# Antibody mutations at the surface of NapD

The surface this antibody Fv covers on NapD, a bacterial chaperone of periplasmic nitrate reductase, is mostly a sheet of strands, bordered by a helix and an acidic tail. All structures and binding effects here come from computed models of the complex, not from measurements.

Target sequence: MIVSGVVIETLPGSADVVAARLRAVAQIAVEGSDGDCRLAAIWEGESGEALERFAEDLLAGDEQILGVFPVYVGEDEE

Starting design: VH: QVQLVESGPALVKPTQTLTLTCSFSGFSLSTSGVGVSWIRQPPGKALEWLALIDWRDIKFYSSSLKTRLTISKDTSKSQVVLTMTNMDPVDTATYYCARATIDLLERYYALDLWGRGTLVTVSS VL: QPVLTQPPSASGTPGQRVTISCSGSSSNIGRFFVSWYQQVPGTAPKLLIYGNNKRPSGVPDRFSGSKSATSASLAISGLQSEDEADYYCAAADFSLEEFRVFGGGTKLTVL

A model of the two together, with the target as the first chain:
């Protein structure tokens, strides 16, 4: 299991609407917002490759999401 | 005002367990985005990251050393403890603790405040 | 061998610009922010650059960082004698699942 802190960039003014939609997504937990175009979130999954696929799926499925950018990654202690 | 101080210096025999305490002031490990990390530096050599514990008590270890390392915290005492088992002369180094600060919205992650370091010598 | 590769040494004269490289891969610099640390001999490291190119308070603007693809660079303009130090780049690595890896370090000499 790995943990990554990410920033999600959105279209201007869209951060809160995107955050609300992300509540239904199990692998990611939104922890904060600038109220405009950035969300702070924690992603958990099996690998960095899984994070890349997750980010690709998000961008493909939501026109208001511009990118998912990792800030850190590490293997969580089990 | 804001500082971290490592315990020691220490002299340890091969196979013994090293225990280091980082005592810090001017910040709290209950603060979101804050952690404490350990880094070592053998004499004349590069920095090597060892471990991190964050405000959520999530622990990260160097993959090559994780079977030998344990990190823990006592938030009420403002202390973080690193334990490293089966010490060997190649583990002789200056050991640093450092504050890790994470602000995802600003894309900020850094070891932004370092202790002065403590020398750990492993010899028989 | 270090995951992030730096030249072991660099040099310049006062007033010049010097650049220190940091070579990585798609699993580290290609995906994650780069930070730089300065270590004056006999002292603890000090954060110099974070987020690829941002300076913490108190770091002069003659220090700048940049990143392109899988490489990063630290530039020091207006070189001064107190800039003589060891410099380390750092990043996460997703293939190793490492929260932080450091480069091998570059010893900068001011001539």
């Amino acid at each position: 299991m790995i943990v990554s802190g990410v920033v999600i960039e959105t279209l201007p003014g869209s951060a809160d609407v995107v955050a609300a939609r992300l509540r239904a997504v199990a692998q990611i937990a939104v922890e904060g917002s600038d109220g405009d175009c950035r969300l702070a979130a924690i992603w958990e999954g099996e690998s960095g490759e899984a994070l890349e696929r997750f980010a690709e799926d998000l961008l493909a499925g939501d026109e208001q999401i511009l990118g998912v950018f990792p800030v850190y990654v590490g293997e969580d202690e089990e | 005002q804001v500082q971290l101080v490592e315990s020691g210096p220490a002299l340890v025999k091969p196979t013994q367990t090293l225990t280091l305490t980082c005592s810090f002031s001017g910040f709290s490990l209950s603060t979101s985005g804050v952690g404490v990390s350990w880094i070592r530096q053998p004499p004349g050599k590069a920095l090597e990251w060892l471990a991190l514990i964050d405000w959520r008590d999530i622990k990260f270890y160097s993959s090559s050393l994780k079977t030998r390392l344990t990190i823990s915290k006592d938030t009420s005492k403002s202390q973080v403890v690193l334990t490293m088992t089966n010490m060997d002369p190649v583990d002789t180094a200056t050991y640093y603790c450092a504050r890790a600060t994470i602000d995802l919205l600003e894309r900020y992650y850094a070891l932004d405040l370092w202790g002065r370091g403590t020398l750990v010598t492993v010899s028989s | 061998q270090p995951v992030l590769t730096q030249p072991p040494s660099a040099s310049g004269t006062p007033g010049q610009r010097v650049t220190i490289s940091c070579s990585g891969s798609s699993s580290n610099i290609g995906r994650f922010f780069v930070s730089w640390y300065q270590q004056v001999p006999g002292t603890a490291p000090k954060l110099l650059i974070y987020g690829n190119n941002k300076r913490p308070s108190g770091v002069p603007d003659r220090f700048s960082g940049s990143k392109s693809a899988t490489s990063a660079s630290l530039a020091i303009s207006g070189l001064q004698s107190e800039d003589e130090a060891d410099y380390y780049c750092a990043a996460a690595d997703f293939s190793l699942e490492e929260f932080r890896v450091f480069g091998g370090g570059t010893k900068l000499t001011v001539l």

Numbering runs sequentially along each chain. Binder residues are marked VH or VL, and all others belong to NapD. Each mutant is compared with the parent sequence, the best design up to that point.

1. Problem: What does VL E97K do to affinity for NapD? Solution: Raises it, in the prediction. In CDR-L3, VL Glu97 touches Ile2 but sits near the like-charged Glu75. Lysine keeps the Ile2 contact and forms a salt bridge with Glu75, probably turning repulsion into attraction. VL Phe94 also gains contact with Ile2 and Ser4. This mutant becomes the parent sequence.

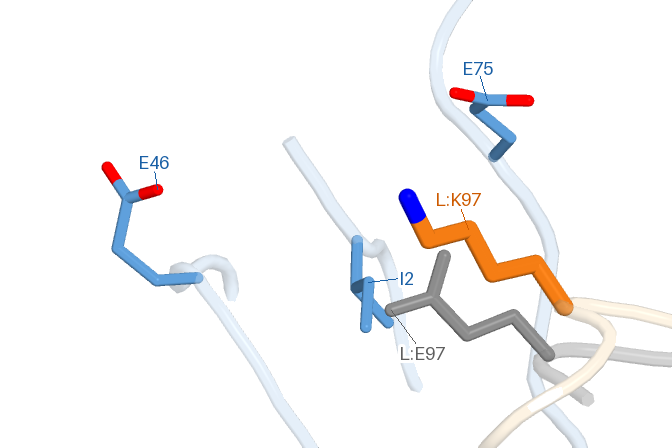
VL E97K near Ile2, Glu46 and Glu75, with the old side chain gray, the new one orange and NapD residues blue. Each close-up shows one of several predicted models, with close polar atoms joined by dashes; the discussion ignores those that don't recur across predictions.

2. Problem: Is complex formation favoured or disfavoured by VH R56I + VH Y109F + VL F94P? Solution: Strongly disfavoured, the model predicts. No reliable complex emerges. Isoleucine cannot reproduce the CDR-H2 arginine's salt bridge to Glu31 or hydrogen bond to Tyr72, and proline removes a ring nestled among Ile2, Gly48, Leu51 and Val73. VH Tyr109 only grazes Val71, but the blame cannot be divided.

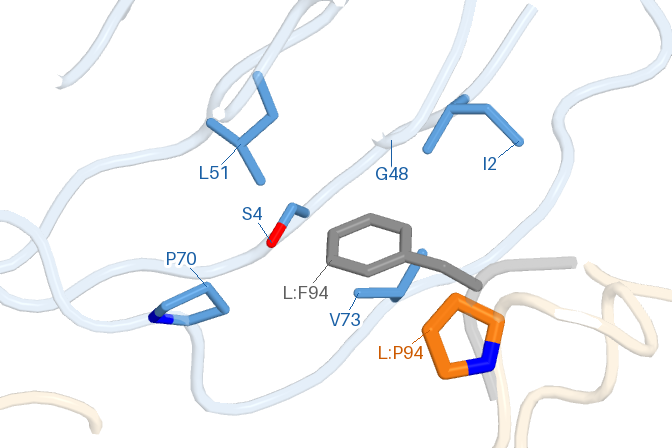
VL F94P among Ile2, Gly48, Leu51, Pro70 and Val73.

3. Problem: What's the predicted effect of VL R31D + VL F99S on binding? Solution: Neutral. CDR-L1 loses its salt bridge from VL Arg31 to Glu52. VL Ser99 gives up phenylalanine's contact with Tyr72 but gains a backbone hydrogen bond to Val73. Either the lost contacts matter little or the changes offset each other. The parent sequence stays.

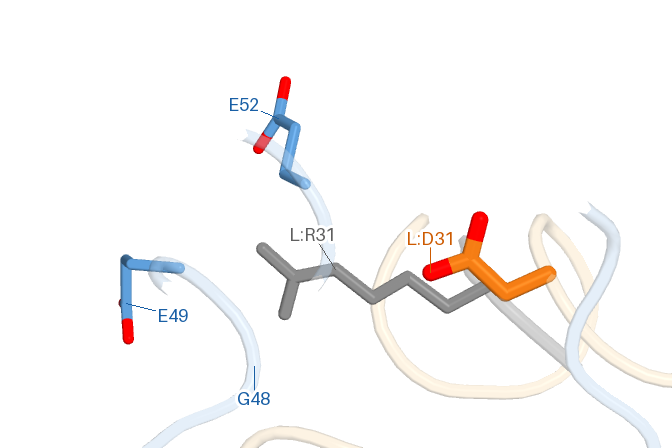
VL R31D near Gly48, Glu49 and Glu52.

4. Problem: What does VH I102F + VL K97R do to affinity? Solution: Lowers it sharply, as modelled. At VH 102 in CDR-H3, phenylalanine meets Tyr72 as isoleucine does, and VL Arg97 keeps lysine's contacts with Ile2 and Glu75. The mutated residues' contacts don't explain the drop, though VL Phe94 loses touch with Ile2, Ser4 and Pro70.

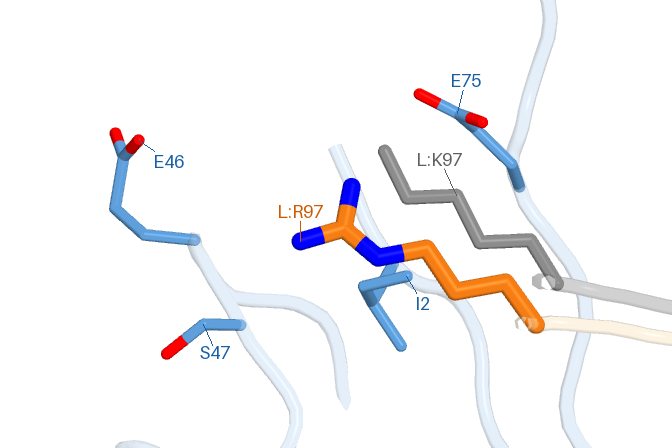
VL K97R with Ile2, Glu46, Ser47 and Glu75.

5. Problem: Is complex formation favoured or disfavoured by VH R107V + VL R31H + VL K97R? Solution: Disfavoured, by computation. VH Arg107 lies against Val7 and Phe69 and pairs with Glu9, whereas valine hardly reaches the sheet. VL His31 replaces the Glu52 salt bridge with a hydrogen bond, and VL Arg97 retains the bridge to Glu75. The short valine is a plausible, unproven cause.

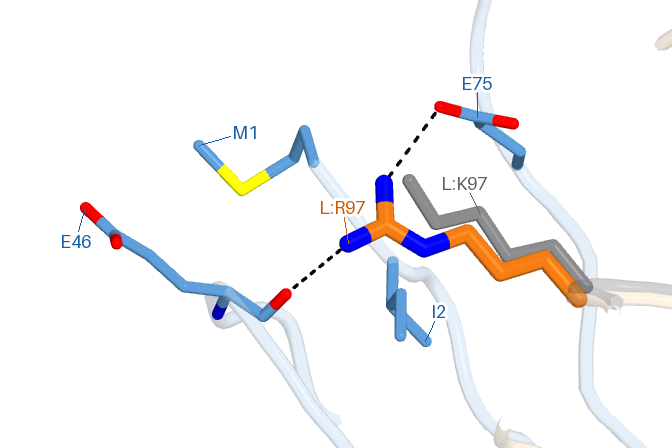
VL K97R beside Ile2, Glu46 and Glu75.

6. Problem: How is VH L105P predicted to affect binding? Solution: Negatively, and severely so. This CDR-H3 leucine rests on Ser33, Asp34, Arg38, Leu39 and Ala40, and its backbone hydrogen-bonds to Arg38. With proline, no convincing complex forms. Proline is shorter, restricts the backbone and lacks an amide hydrogen, so it likely disrupts both the packing and the bond.

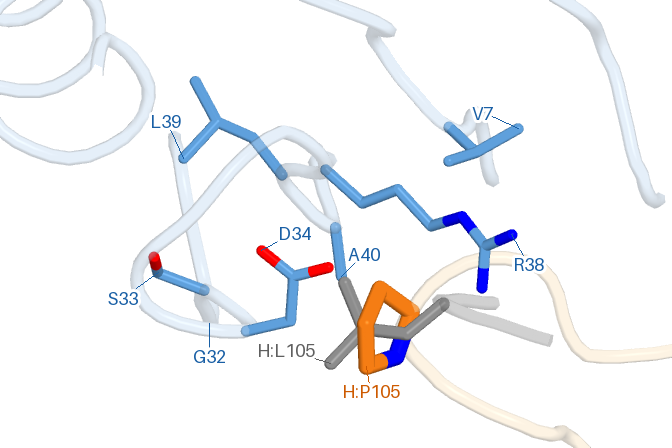
VH L105P overlaid on the parent complex, near Ser33, Arg38, Leu39 and Ala40.

7. Problem: What does VH R107Y + VH Y109S do to affinity? Solution: Raises it, by the model's estimate. VH Tyr107 trades arginine's Glu9 salt bridge for a hydrogen bond and lies against Val7 and Arg38, leaving Phe69. VH Ser109 settles onto Val71, which tyrosine only brushes. Together they seem to fit the sheet better, although VH Glu106 loses its bridge to Arg38. Both enter the parent sequence.

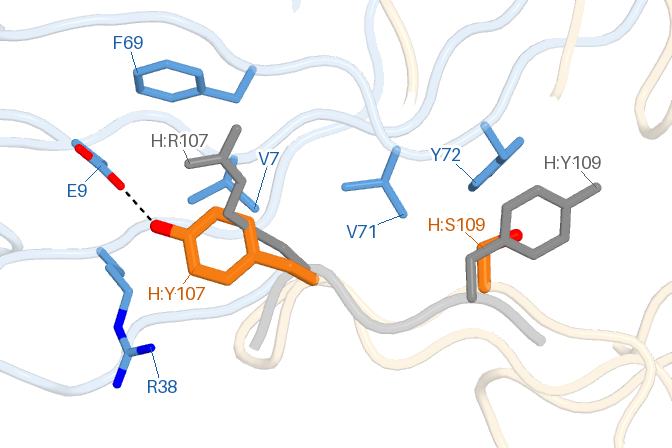
VH R107Y + VH Y109S with Val7, Glu9, Arg38 and Val71.

8. Problem: Is complex formation favoured or disfavoured by VH L105I + VL F33Y + VL F99Y? Solution: Heavily disfavoured in the prediction. The model finds no dependable pose. Isoleucine branches nearer the backbone than leucine and may sit poorly against Arg38 and Ala40. The tyrosines add hydroxyls to rings touching Val71 and Tyr72, respectively. Any of these conservative mutations could be responsible.

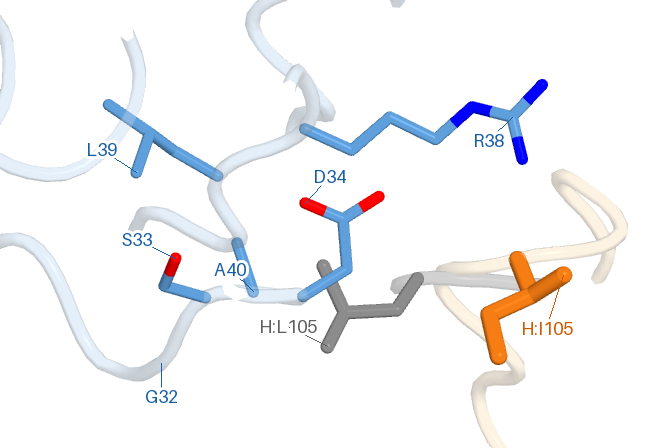
VH L105I near Ser33, Arg38, Leu39 and Ala40.

9. Problem: What's the modelled effect of VH L105E + VH Y107E + VL F32L on binding? Solution: Very negative. VH Glu105 abandons leucine's packing and scarcely touches Arg38. VH Glu107 gains a salt bridge to Arg38 but faces the like-charged Glu9. In CDR-L1, VL Phe32 spans Pro70 through Val73, while leucine reaches only Pro70 and Tyr72. The new bridge apparently cannot repay these losses.

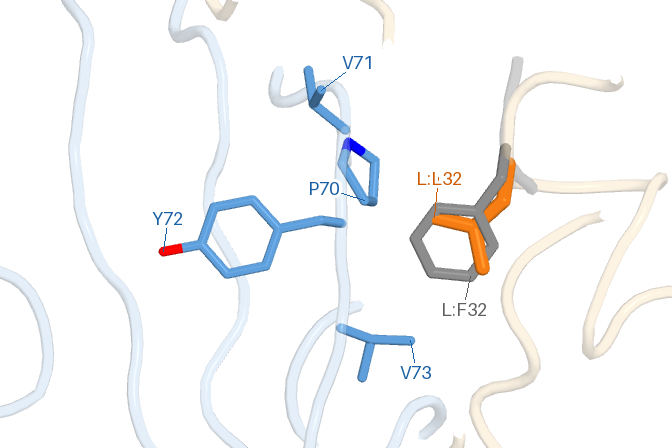
VL F32L against Pro70, Val71, Tyr72 and Val73.

10. Problem: What does VL F94L do to predicted affinity? Solution: Lowers it. Phenylalanine reaches Ile2, Ser4, Gly48, Leu51, Pro70 and Val73, where helix meets sheet. Leucine holds only Gly48 and Val73. This largely nonpolar patch seems to need a broad ring to cover it.

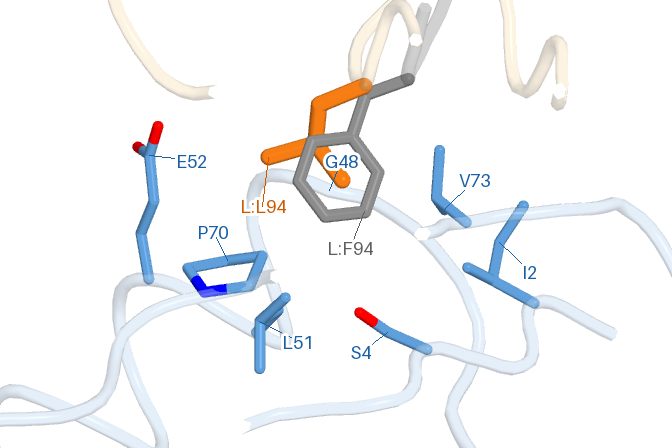
VL F94L among Ile2, Gly48, Leu51, Pro70 and Val73.

11. Problem: Is complex formation favoured or disfavoured by VH F60P? Solution: Disfavoured, according to the model. The CDR-H2 phenylalanine covers Gly74 and Glu75, and proline keeps only Gly74. Neighbours gain hydrogen bonds to the acidic tail, but VH Arg56 loses its bond to Tyr72 and VH Lys66 its bridge to Glu77. Proline may be too short or rigid here.

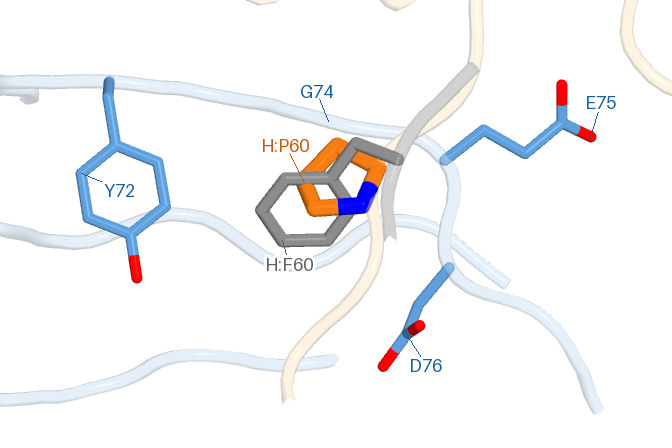
VH F60P near Tyr72, Gly74 and Glu75.

12. Problem: What's the computed effect of VH L104W + VH Y107M + VL F99L on binding? Solution: Strongly negative. No trustworthy pose appears. VH Leu104 fits among Gly5, Ala40, Val71 and Tyr72, where tryptophan may be too bulky. Methionine lacks tyrosine's hydroxyl for Glu9, and VL Leu99 removes a ring from Tyr72. Their separate effects are unknown.

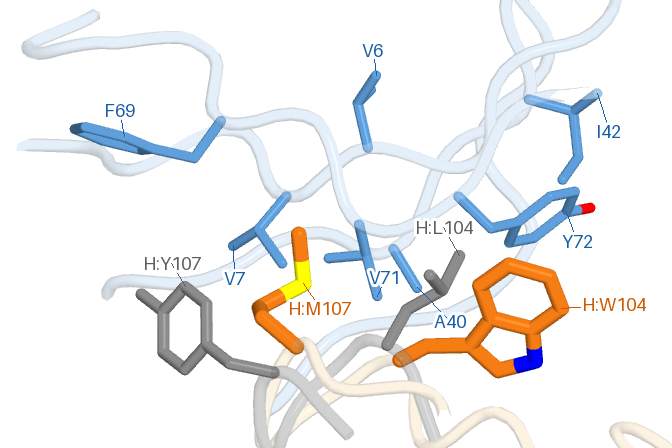
VH L104W + VH Y107M overlaid on the parent complex, near Val7, Ala40, Val71 and Tyr72.

13. Problem: What does VH F60L + VL R31K + VL R100F do to affinity? Solution: Raises it, the model predicts. VH Leu60 keeps Gly74 and exchanges Glu75 for Val3 and Tyr72, while VH Ile58 gains Ile42. VL Lys31 drops the Glu52 salt bridge, and VL 100 has no lasting NapD contact before or after. Better nonpolar packing around CDR-H2 may explain the gain, though no mutation is tested alone. All three join the parent sequence.

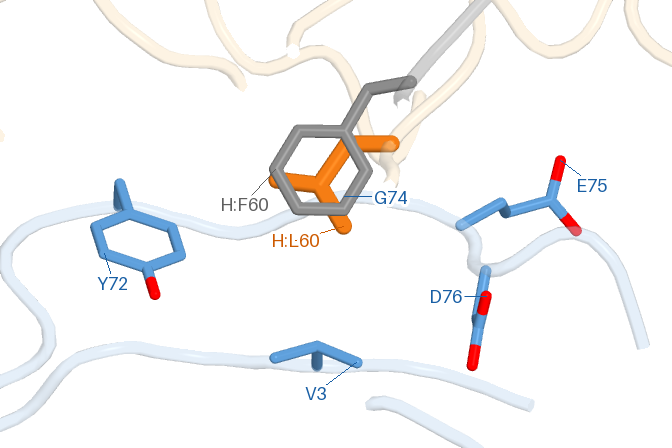
VH F60L with Val3, Tyr72, Gly74 and Glu75.

14. Problem: Is complex formation favoured or disfavoured by VH L105G + VH E106K + VL A92F? Solution: Greatly disfavoured, as computed. The model cannot place the binder with confidence. Glycine strips away leucine's packing, and lysine puts a positive charge where VH Glu106 again pairs with Arg38. VL Phe92 adds bulk where alanine skims Val71 and Tyr72. Each could contribute.

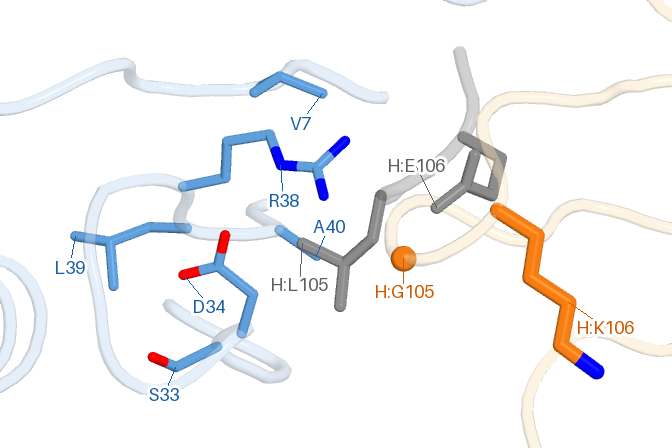
VH L105G + VH E106K overlaid on the parent complex, near Ser33, Arg38 and Ala40.

15. Problem: What's the predicted effect of VH L104P + VH L105E on binding? Solution: Sharply negative. The two leucines cover the sheet from Ser33 and Ala40 across to Tyr72. Neither replacement keeps a stable contact, and the binder adopts a different pose, suggesting that this nonpolar pair anchors CDR-H3.

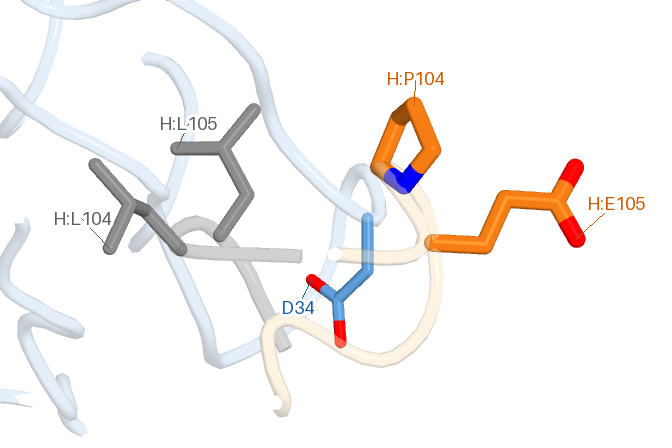
VH L104P + VH L105E near Asp34, with the parent binder overlaid on the new pose.

The best design overall is mutant 13, carrying VH F60L + R107Y + Y109S and VL R31K + E97K + R100F. Its modelled interface is confident, and it is predicted to bind far better than the starting design.

Final design: VH: QVQLVESGPALVKPTQTLTLTCSFSGFSLSTSGVGVSWIRQPPGKALEWLALIDWRDIKLYSSSLKTRLTISKDTSKSQVVLTMTNMDPVDTATYYCARATIDLLEYYSALDLWGRGTLVTVSS VL: QPVLTQPPSASGTPGQRVTISCSGSSSNIGKFFVSWYQQVPGTAPKLLIYGNNKRPSGVPDRFSGSKSATSASLAISGLQSEDEADYYCAAADFSLKEFFVFGGGTKLTVL

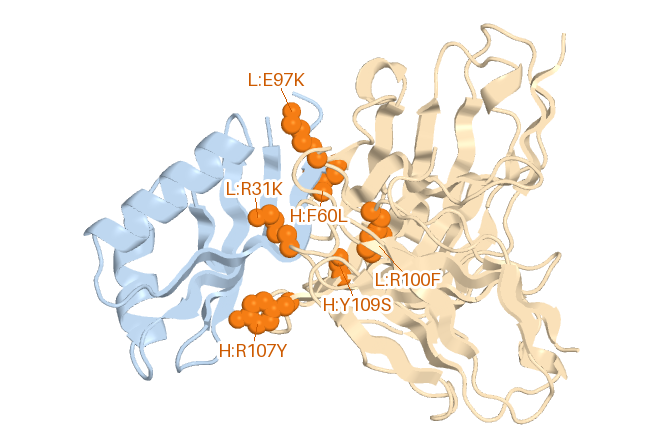
The final complex, with NapD pale blue, the binder pale orange and side chains that differ from the start as orange spheres.

So what does NapD want? The predictions favor a nonpolar core on its sheet: VH Leu104 and Leu105 over Ala40 and its neighbours, with VH Ile102 and VL Phe32 against Tyr72. They also favor a broad ring at VL 94 beside the helix and, as parts of combined mutants, leucine at VH 60, serine at VH 109 and a VH 107 tyrosine that hydrogen-bonds to Glu9.

At the rim, they prefer lysine to glutamate at VL 97, near Glu75, and the final model pairs VH Arg56 with Glu31 and VH Glu106 with Arg38. The salt bridge from VL 31 to Glu52 appears dispensable. The models argue against proline at VH 60 or 105 and against shrinking VL Phe94. Every mutant that replaces VH Leu104 or Leu105 is predicted to fare far worse, so both are best kept.